# Tuning a minibinder against V-type ATP synthase subunit F

The target is V-type ATP synthase subunit F from Candidatus Altarchaeales, or possibly one domain of it: MVKICFIGDALTASGLNLVGIKDTHKATEENINEIFEKEKHKEIIVIPNTLYQLVKEKVKKLPSTSIVVALPDANGVGEDKAMKMIEDAIGRKITIKK

The starting design was an 82-residue minibinder: MSESSKEMIEEIRMLLIRLLAAIADVLAKKNPSIKEKVREIFQKYFTGPKDVGPEDPEEVLKALAEIFEEALEILMEELKKQ

The site was largely hydrophobic. The binder's first helix lay across target strand residues V46, I67, V69 and L71, with target helices on either side. Its second helix met the target around I86 and I90, and its third reached target V2, I4 and V19.

Every structure and binding change here came from a computational model that judged predicted interfaces, and nothing was measured. Each round mutated the current lead, the best design up to that point.

## Round 1: I to L at position 12, M to K at position 76

Binder I12 rested on target L18, and binder M76 on target V2 and I67. With the current lead as the baseline, the pair lowered predicted affinity. L12 kept target L18 and added G15. K76 formed a salt bridge with target E43 but left I67, perhaps a poor trade for hydrophobic packing.

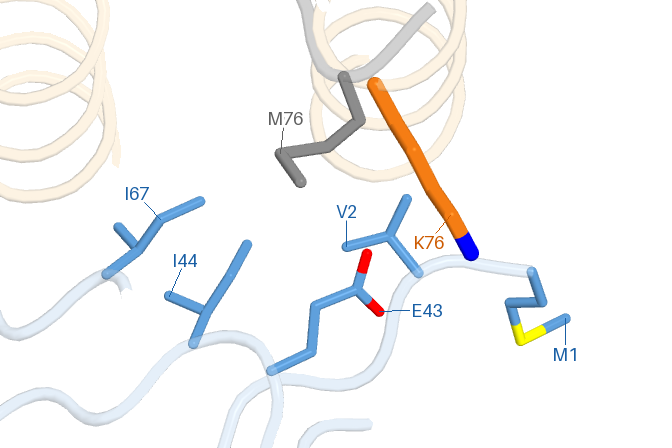
M to K at position 76 near target V2, E43 and I67, with the old side chain gray, the new one orange and target residues blue. In every panel, a dashed line is a polar contact in that particular model; the description keeps to bonds found in a majority of the models.

## Round 2: R to K at position 18, A to L at position 21

Binder R18 hydrogen-bonded to the backbone of target P72 and touched A74, while binder A21 sat against target A82 and I86. In predicted binding, variant and lead tied, so the lead stayed. K18 only grazed the target, and L21 kept target I86. Either the hydrogen bond was dispensable or the larger leucine compensated.

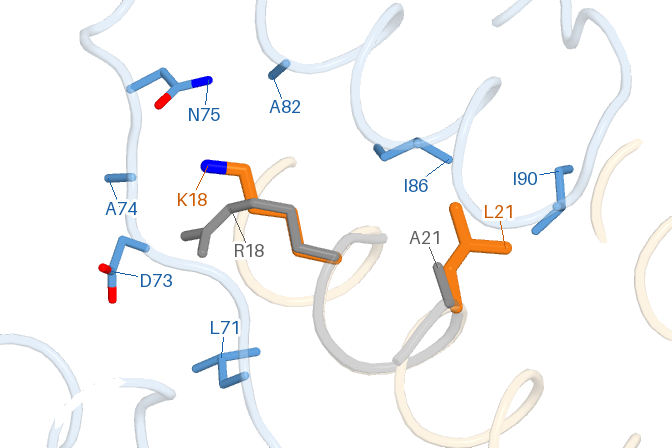
R to K at position 18 and A to L at position 21, with target D73, A74, A82 and I86.

## Round 3: L to I at position 15, M to F at position 76

Binder L15 nestled against target T12, G15 and L16, and binder M76 covered target V2 and I67. Modelled binding deteriorated. F76 added target I44, but I15 held only target L16, and binder R18 lost its hydrogen bond. Isoleucine branches close to the backbone and may have fitted the target helix less well.

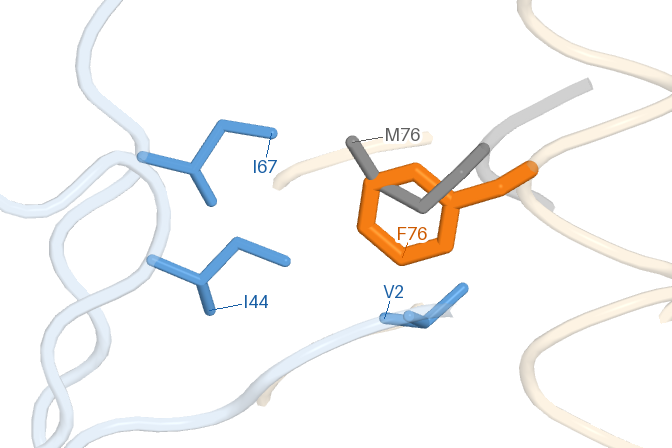
M to F at position 76, with target V2, I44 and I67.

## Round 4: L to I at position 19, L to E at position 72

Binder L19 lay on target V46 and L71, and binder L72 on target V2 and I4. The predicted outcome was a steep decline, with a shifted pose. I19 exchanged target V46 for L16, while E72 merely brushed target K3. A charged carboxylate probably suited the hydrophobic patch badly, though either mutation could have contributed.

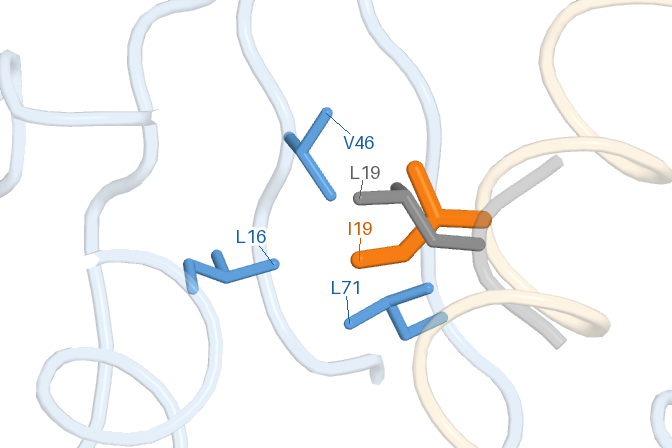
L to I at position 19, with target L16, V46 and L71.

## Round 5: I to R at position 23, R to Y at position 39

Binder I23 contacted target V69, and binder R39 leaned on target A89. Computed binding was far weaker, and the model could not place the variant with confidence. That left no contacts to read, but burying arginine's charge against a hydrophobic strand was a plausible cause.

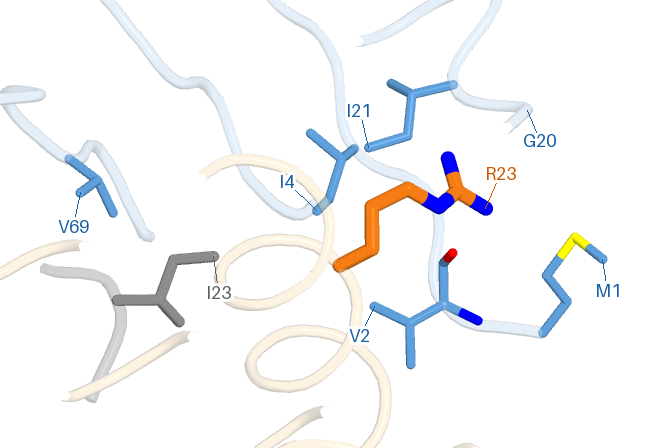
I to R at position 23, with the variant laid onto the lead's pose near target I4, I21 and V69.

## Round 6: L to Q at position 15, L to Y at position 27

Binder L15 spanned target T12, G15 and L16, and binder L27 met target I67. Relative to the lead, these mutations sharply lowered predicted affinity. Y27 kept target I67 and gained I44, whereas Q15 hardly reached the target and binder R18 lost its hold. The polar glutamine was the likelier culprit.

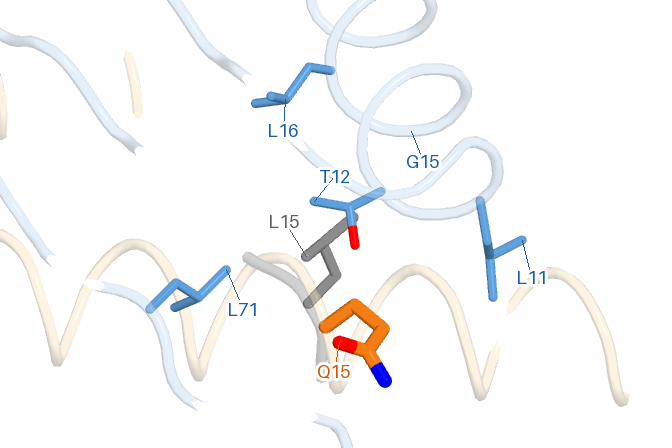
L to Q at position 15, with target L11, T12, G15 and L16.

## Round 7: L to M at position 15, E to I at position 73

Binder L15 sat on the target helix at T12, G15 and L16, while binder E73 skimmed target M1 and V2. The predicted advantage went to the lead. M15 lost target T12, I73 made little contact, and binder R18's hydrogen bond disappeared again. Hydrophobicity alone seemed insufficient at position 15.

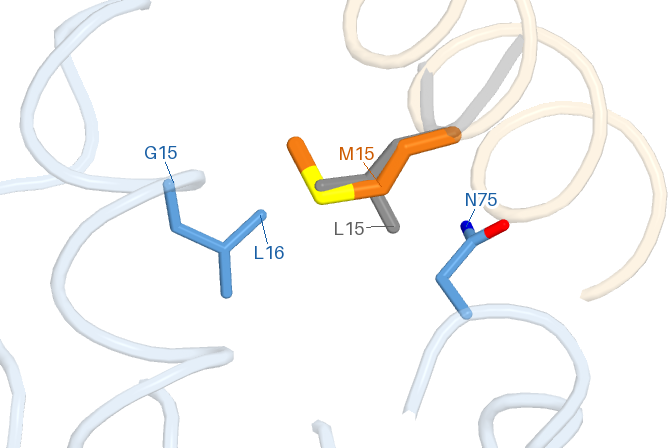
L to M at position 15, with the old binder laid onto the new pose near target G15 and L16.

## Round 8: V to M at position 38, A to V at position 65

Binder V38 touched target I86, and binder A65 faced target V19. Modelled binding deteriorated greatly. M38 found no lasting contact. V65 stayed on target V19, but binder L16 lost that residue and the first helix's contacts were reshuffled. The extra bulk may have crowded a snug spot.

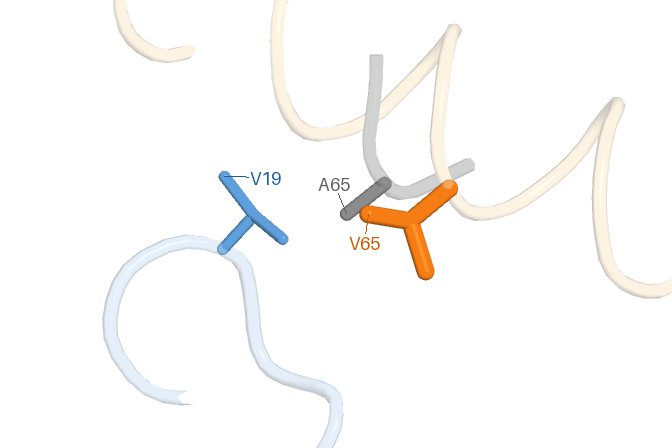
A to V at position 65, with target V19.

## Round 9: I to P at position 17, L to K at position 19

Binder I17 lay against target M83 and I94, and binder L19 against target V46 and L71. The result was a large predicted decline, with no reliable pose. Proline interrupts a helix's backbone hydrogen bonds, and lysine would bring charge into a hydrophobic hollow. Either might have been enough.

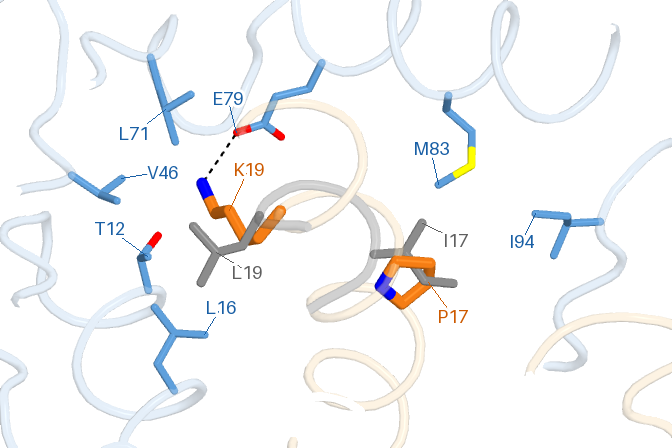
L to K at position 19 and I to P at position 17, with target V46, L71, M83 and I94.

## Round 10: L to V at position 15, F to M at position 68

Binder L15 met target T12, G15 and L16, and binder F68 covered target I4 and I21. The computation gave weaker binding. V15 scarcely reached target L16 and L71, and M68 had no consistent partner. Both smaller side chains probably left hydrophobic surface uncovered.

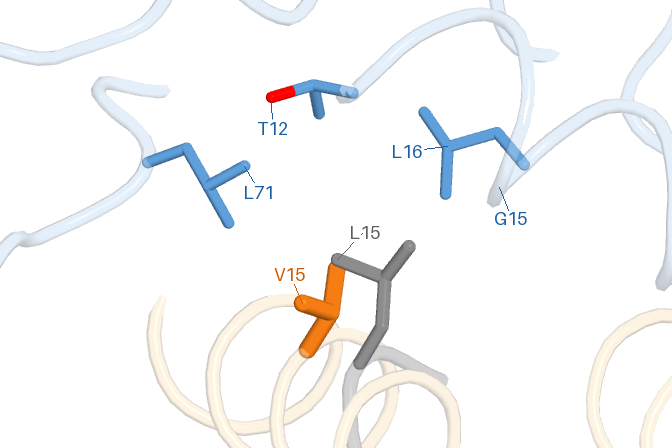
L to V at position 15, with target T12, G15, L16 and L71.

## Round 11: Q to K at position 43, P to I at position 49

Binder Q43 rested on target I90, while binder P49 had no regular target contact. Against the lead, the pair raised predicted affinity, and both mutations were carried forward. Neither new residue touched the target steadily, so their contacts did not explain the gain. Elsewhere, binder K30 reached target I67 and binder L61 reached target L18, hinting at a subtle resettling.

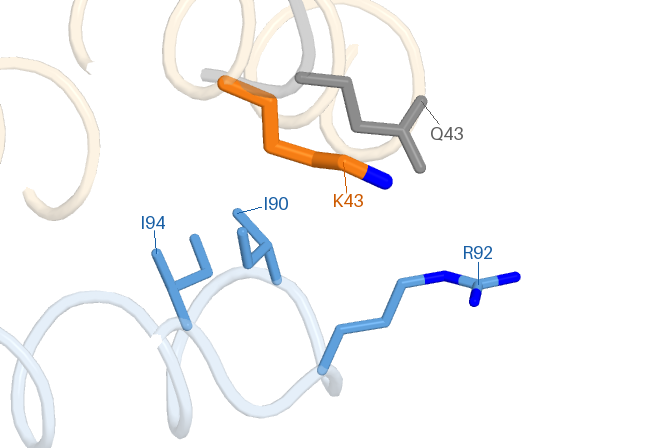
Q to K at position 43, with target I90, R92 and I94.

## Round 12: E to K at position 10, L to F at position 79

Binder E10 made no lasting target contact, and binder L79 only grazed target I67. The predicted advantage went to the variant, which became the current lead. F79 now sat firmly on target I67, while K10 remained clear of the target. The larger ring probably closed a gap, although an effect of the charge reversal could not be excluded.

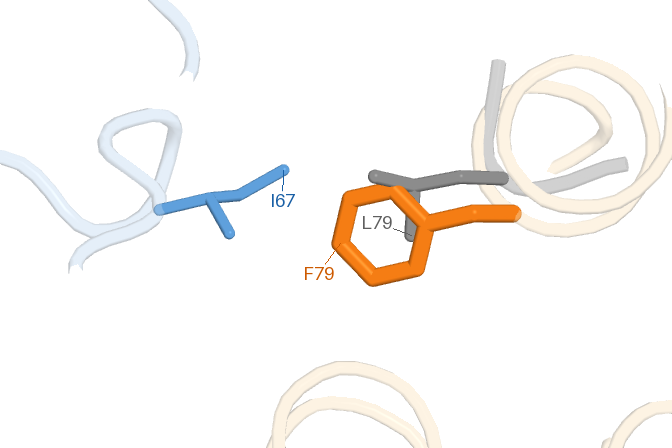
L to F at position 79, with target I67.

## Round 13: D to E at position 25, V to E at position 26

Binder D25 touched target K81 and A82, close to the like charge of target E79. Binder V26 lay on target V69. Modelled binding deteriorated. E25 kept only target A82, and E26 remained on target V69, where a carboxylate would likely pay a price for shedding water.

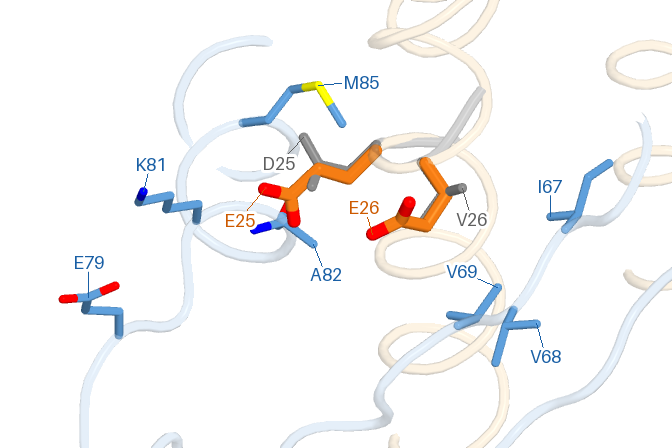
D to E at position 25 and V to E at position 26, with target V69, E79, K81 and A82.

## Round 14: I to A at position 12, D to E at position 25

Binder I12 contacted target L18, and binder D25 contacted target K81 and A82. Predicted binding declined. A12 moved to target G15, E25 moved to target M85, and binder R18 lost its hydrogen bond. Alanine may have supplied too little packing, but E25 had now appeared in two setbacks and was also suspect.

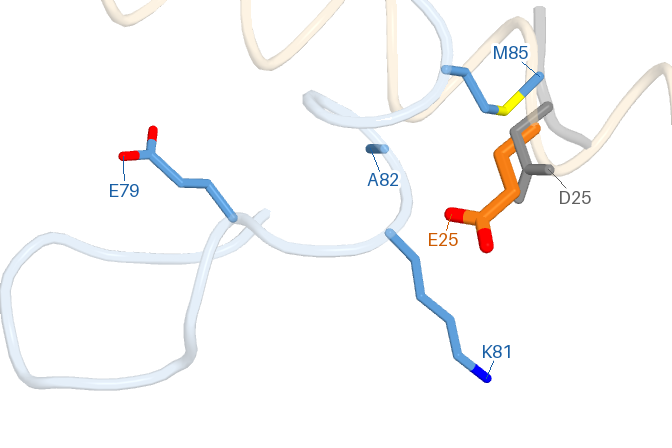
D to E at position 25, with target E79, K81, A82 and M85.

## Round 15: I to A at position 12, E to F at position 69

Binder I12 leaned on target L18, while binder E69 just brushed target M1. Computed binding was weaker. A12 again settled on target G15, and binder R18's hydrogen bond again vanished. F69 reached target M1 and I21, but binder F68 lost I21, so the new ring may simply have taken over its neighbor's contact.

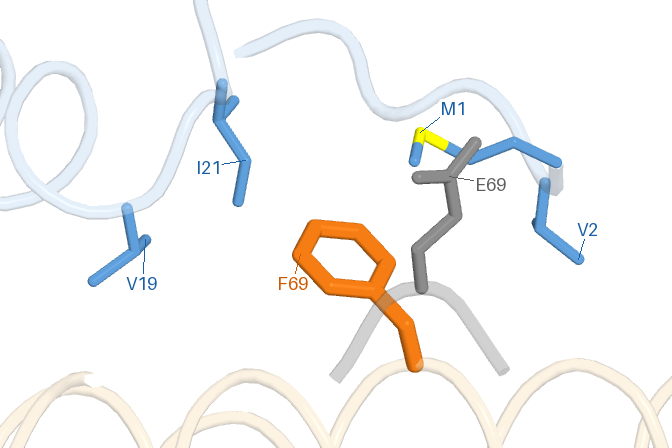
E to F at position 69, with target M1, V2, V19 and I21.

## Round 16: A to I at position 28, E to F at position 69

Binder A28 had no steady partner, and binder E69 skimmed target M1. The pair kept predicted affinity near baseline, and the lead was retained. I28 made only glancing contact with target M85, while F69 again took target I21 from binder F68. With F69 apparently tolerated, A12 became the likelier cause of the previous decline.

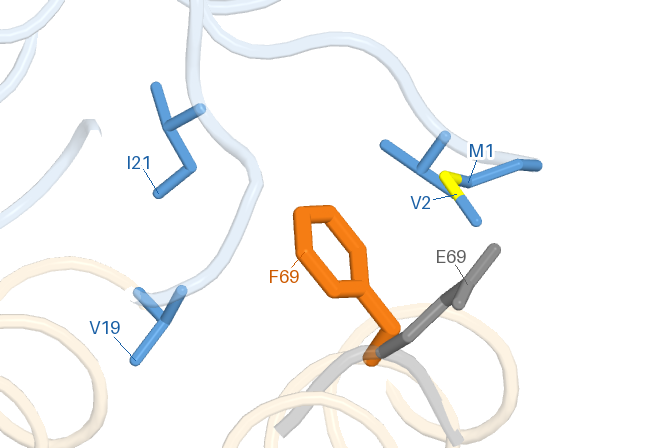
E to F at position 69 in this variant, with target M1, V2, V19 and I21.

## Round 17: R to Y at position 18, M to D at position 76

Binder R18 hydrogen-bonded to the backbone of target P72 and lay along D73 and A74. Binder M76 covered target V2, I44 and I67. The prediction favored the lead by a wide margin. Y18 found target P72 and A82 and hydrogen-bonded to E79. D76, however, kept only target V2 and sat near target E43, so lost packing and charge repulsion probably combined.

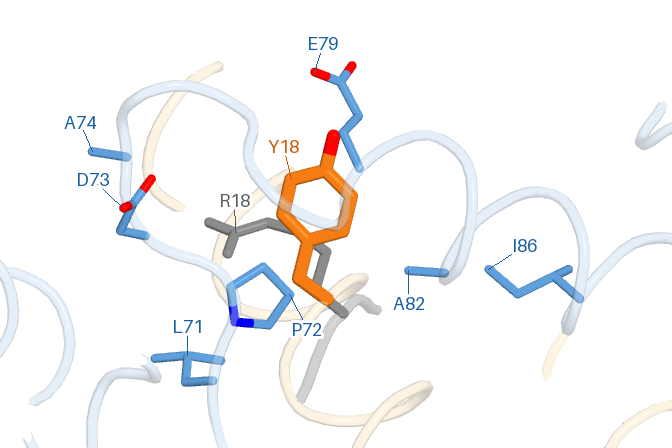
R to Y at position 18, with target P72, A74, E79 and A82.

## Round 18: A to Y at position 22, M to F at position 76

Binder A22 lightly touched target V69, A70, P72 and A82, and binder M76 rested on target V2, I44 and I67. Modelled binding deteriorated. Y22 gained packing and hydrogen bonds to the backbone of target G78 and A82, and F76 kept methionine's partners. These contacts did not explain the loss, though binder A21's departure from target I86 hinted at crowding.

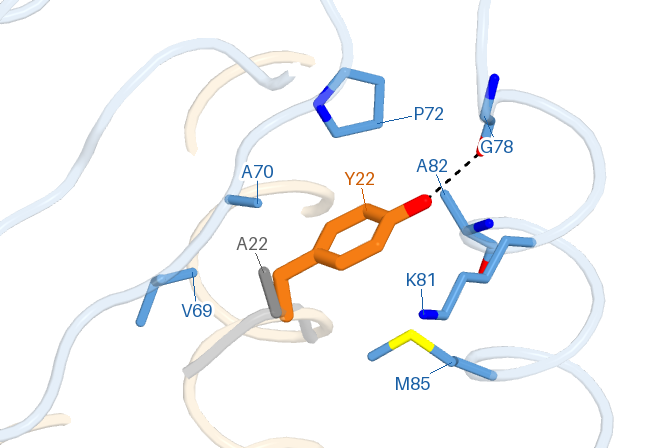
A to Y at position 22, with target P72, G78, K81 and A82.

## Round 19: K to S at position 30, F to G at position 68

Binder K30 hydrogen-bonded to the backbone of target S64 and S66 and lay on I67. Binder F68 covered target I4 and I21. The predicted outcome was a decline. Neither S30 nor G68 held the target. Serine was presumably too short, while glycine removed the ring and may have loosened the helix.

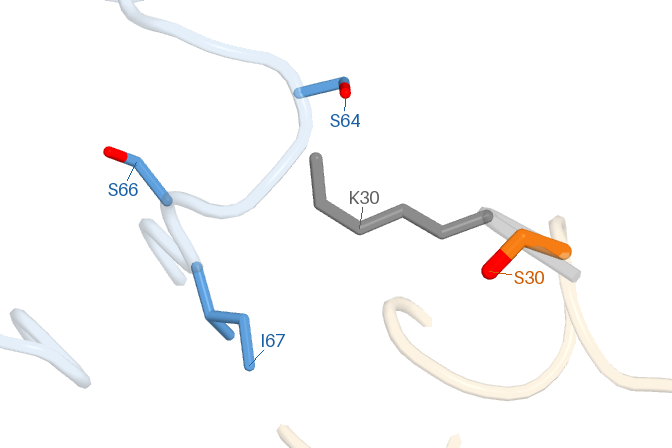
K to S at position 30, with target S64, S66 and I67.

## The best design

The lead from round 12 finished on top, with a confidently modelled interface and better predicted binding than the start. It carried E to K at position 10, Q to K at position 43, P to I at position 49 and L to F at position 79.

Its sequence was: MSESSKEMIKEIRMLLIRLLAAIADVLAKKNPSIKEKVREIFKKYFTGIKDVGPEDPEEVLKALAEIFEEALEILMEEFKKQ

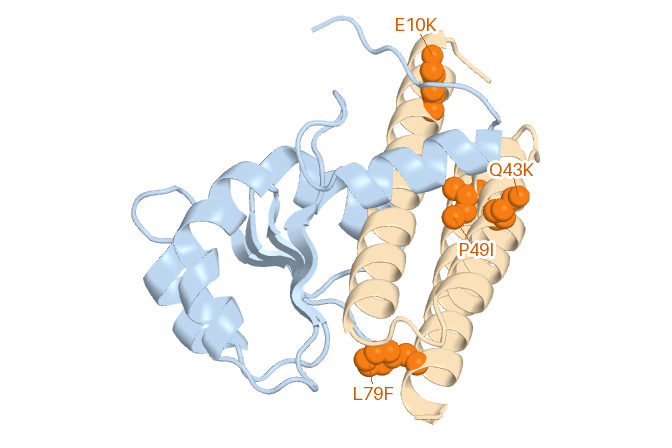
The whole final complex, with the target pale blue, the binder pale orange and side chains that differ from the start as orange spheres.

## What this target wants

Mutations always came in pairs, so preferences at single positions are inferences. The predictions favor a hydrophobic center on the binder's first helix: leucine at 15 against target T12, G15 and L16, leucine at 19 against target V46 and L71, and nonpolar residues at 23 and 26 over target V69. Every variant that replaced binder L15 fared worse, and position 12 appears to need more than alanine.

On the third helix, they favor a small residue at 65 facing target V19, phenylalanine at 68 over target I4 and I21, and leucine at 72 over target V2 and I4. Methionine at 76 and phenylalanine at 79 suit the patch around target I67. Binder F42 and F46, never mutated, cover the target helix near A89.

Long, positive side chains fit at the rim, where binder R18 and K30 reach target backbone, and binder K29 and K80 pair with target E79 and E43. The predictions disfavor charge at binder positions 19, 23, 26, 72 and 76, proline within the first helix, and added bulk at 22 or 65, even when the new side chain makes contacts of its own.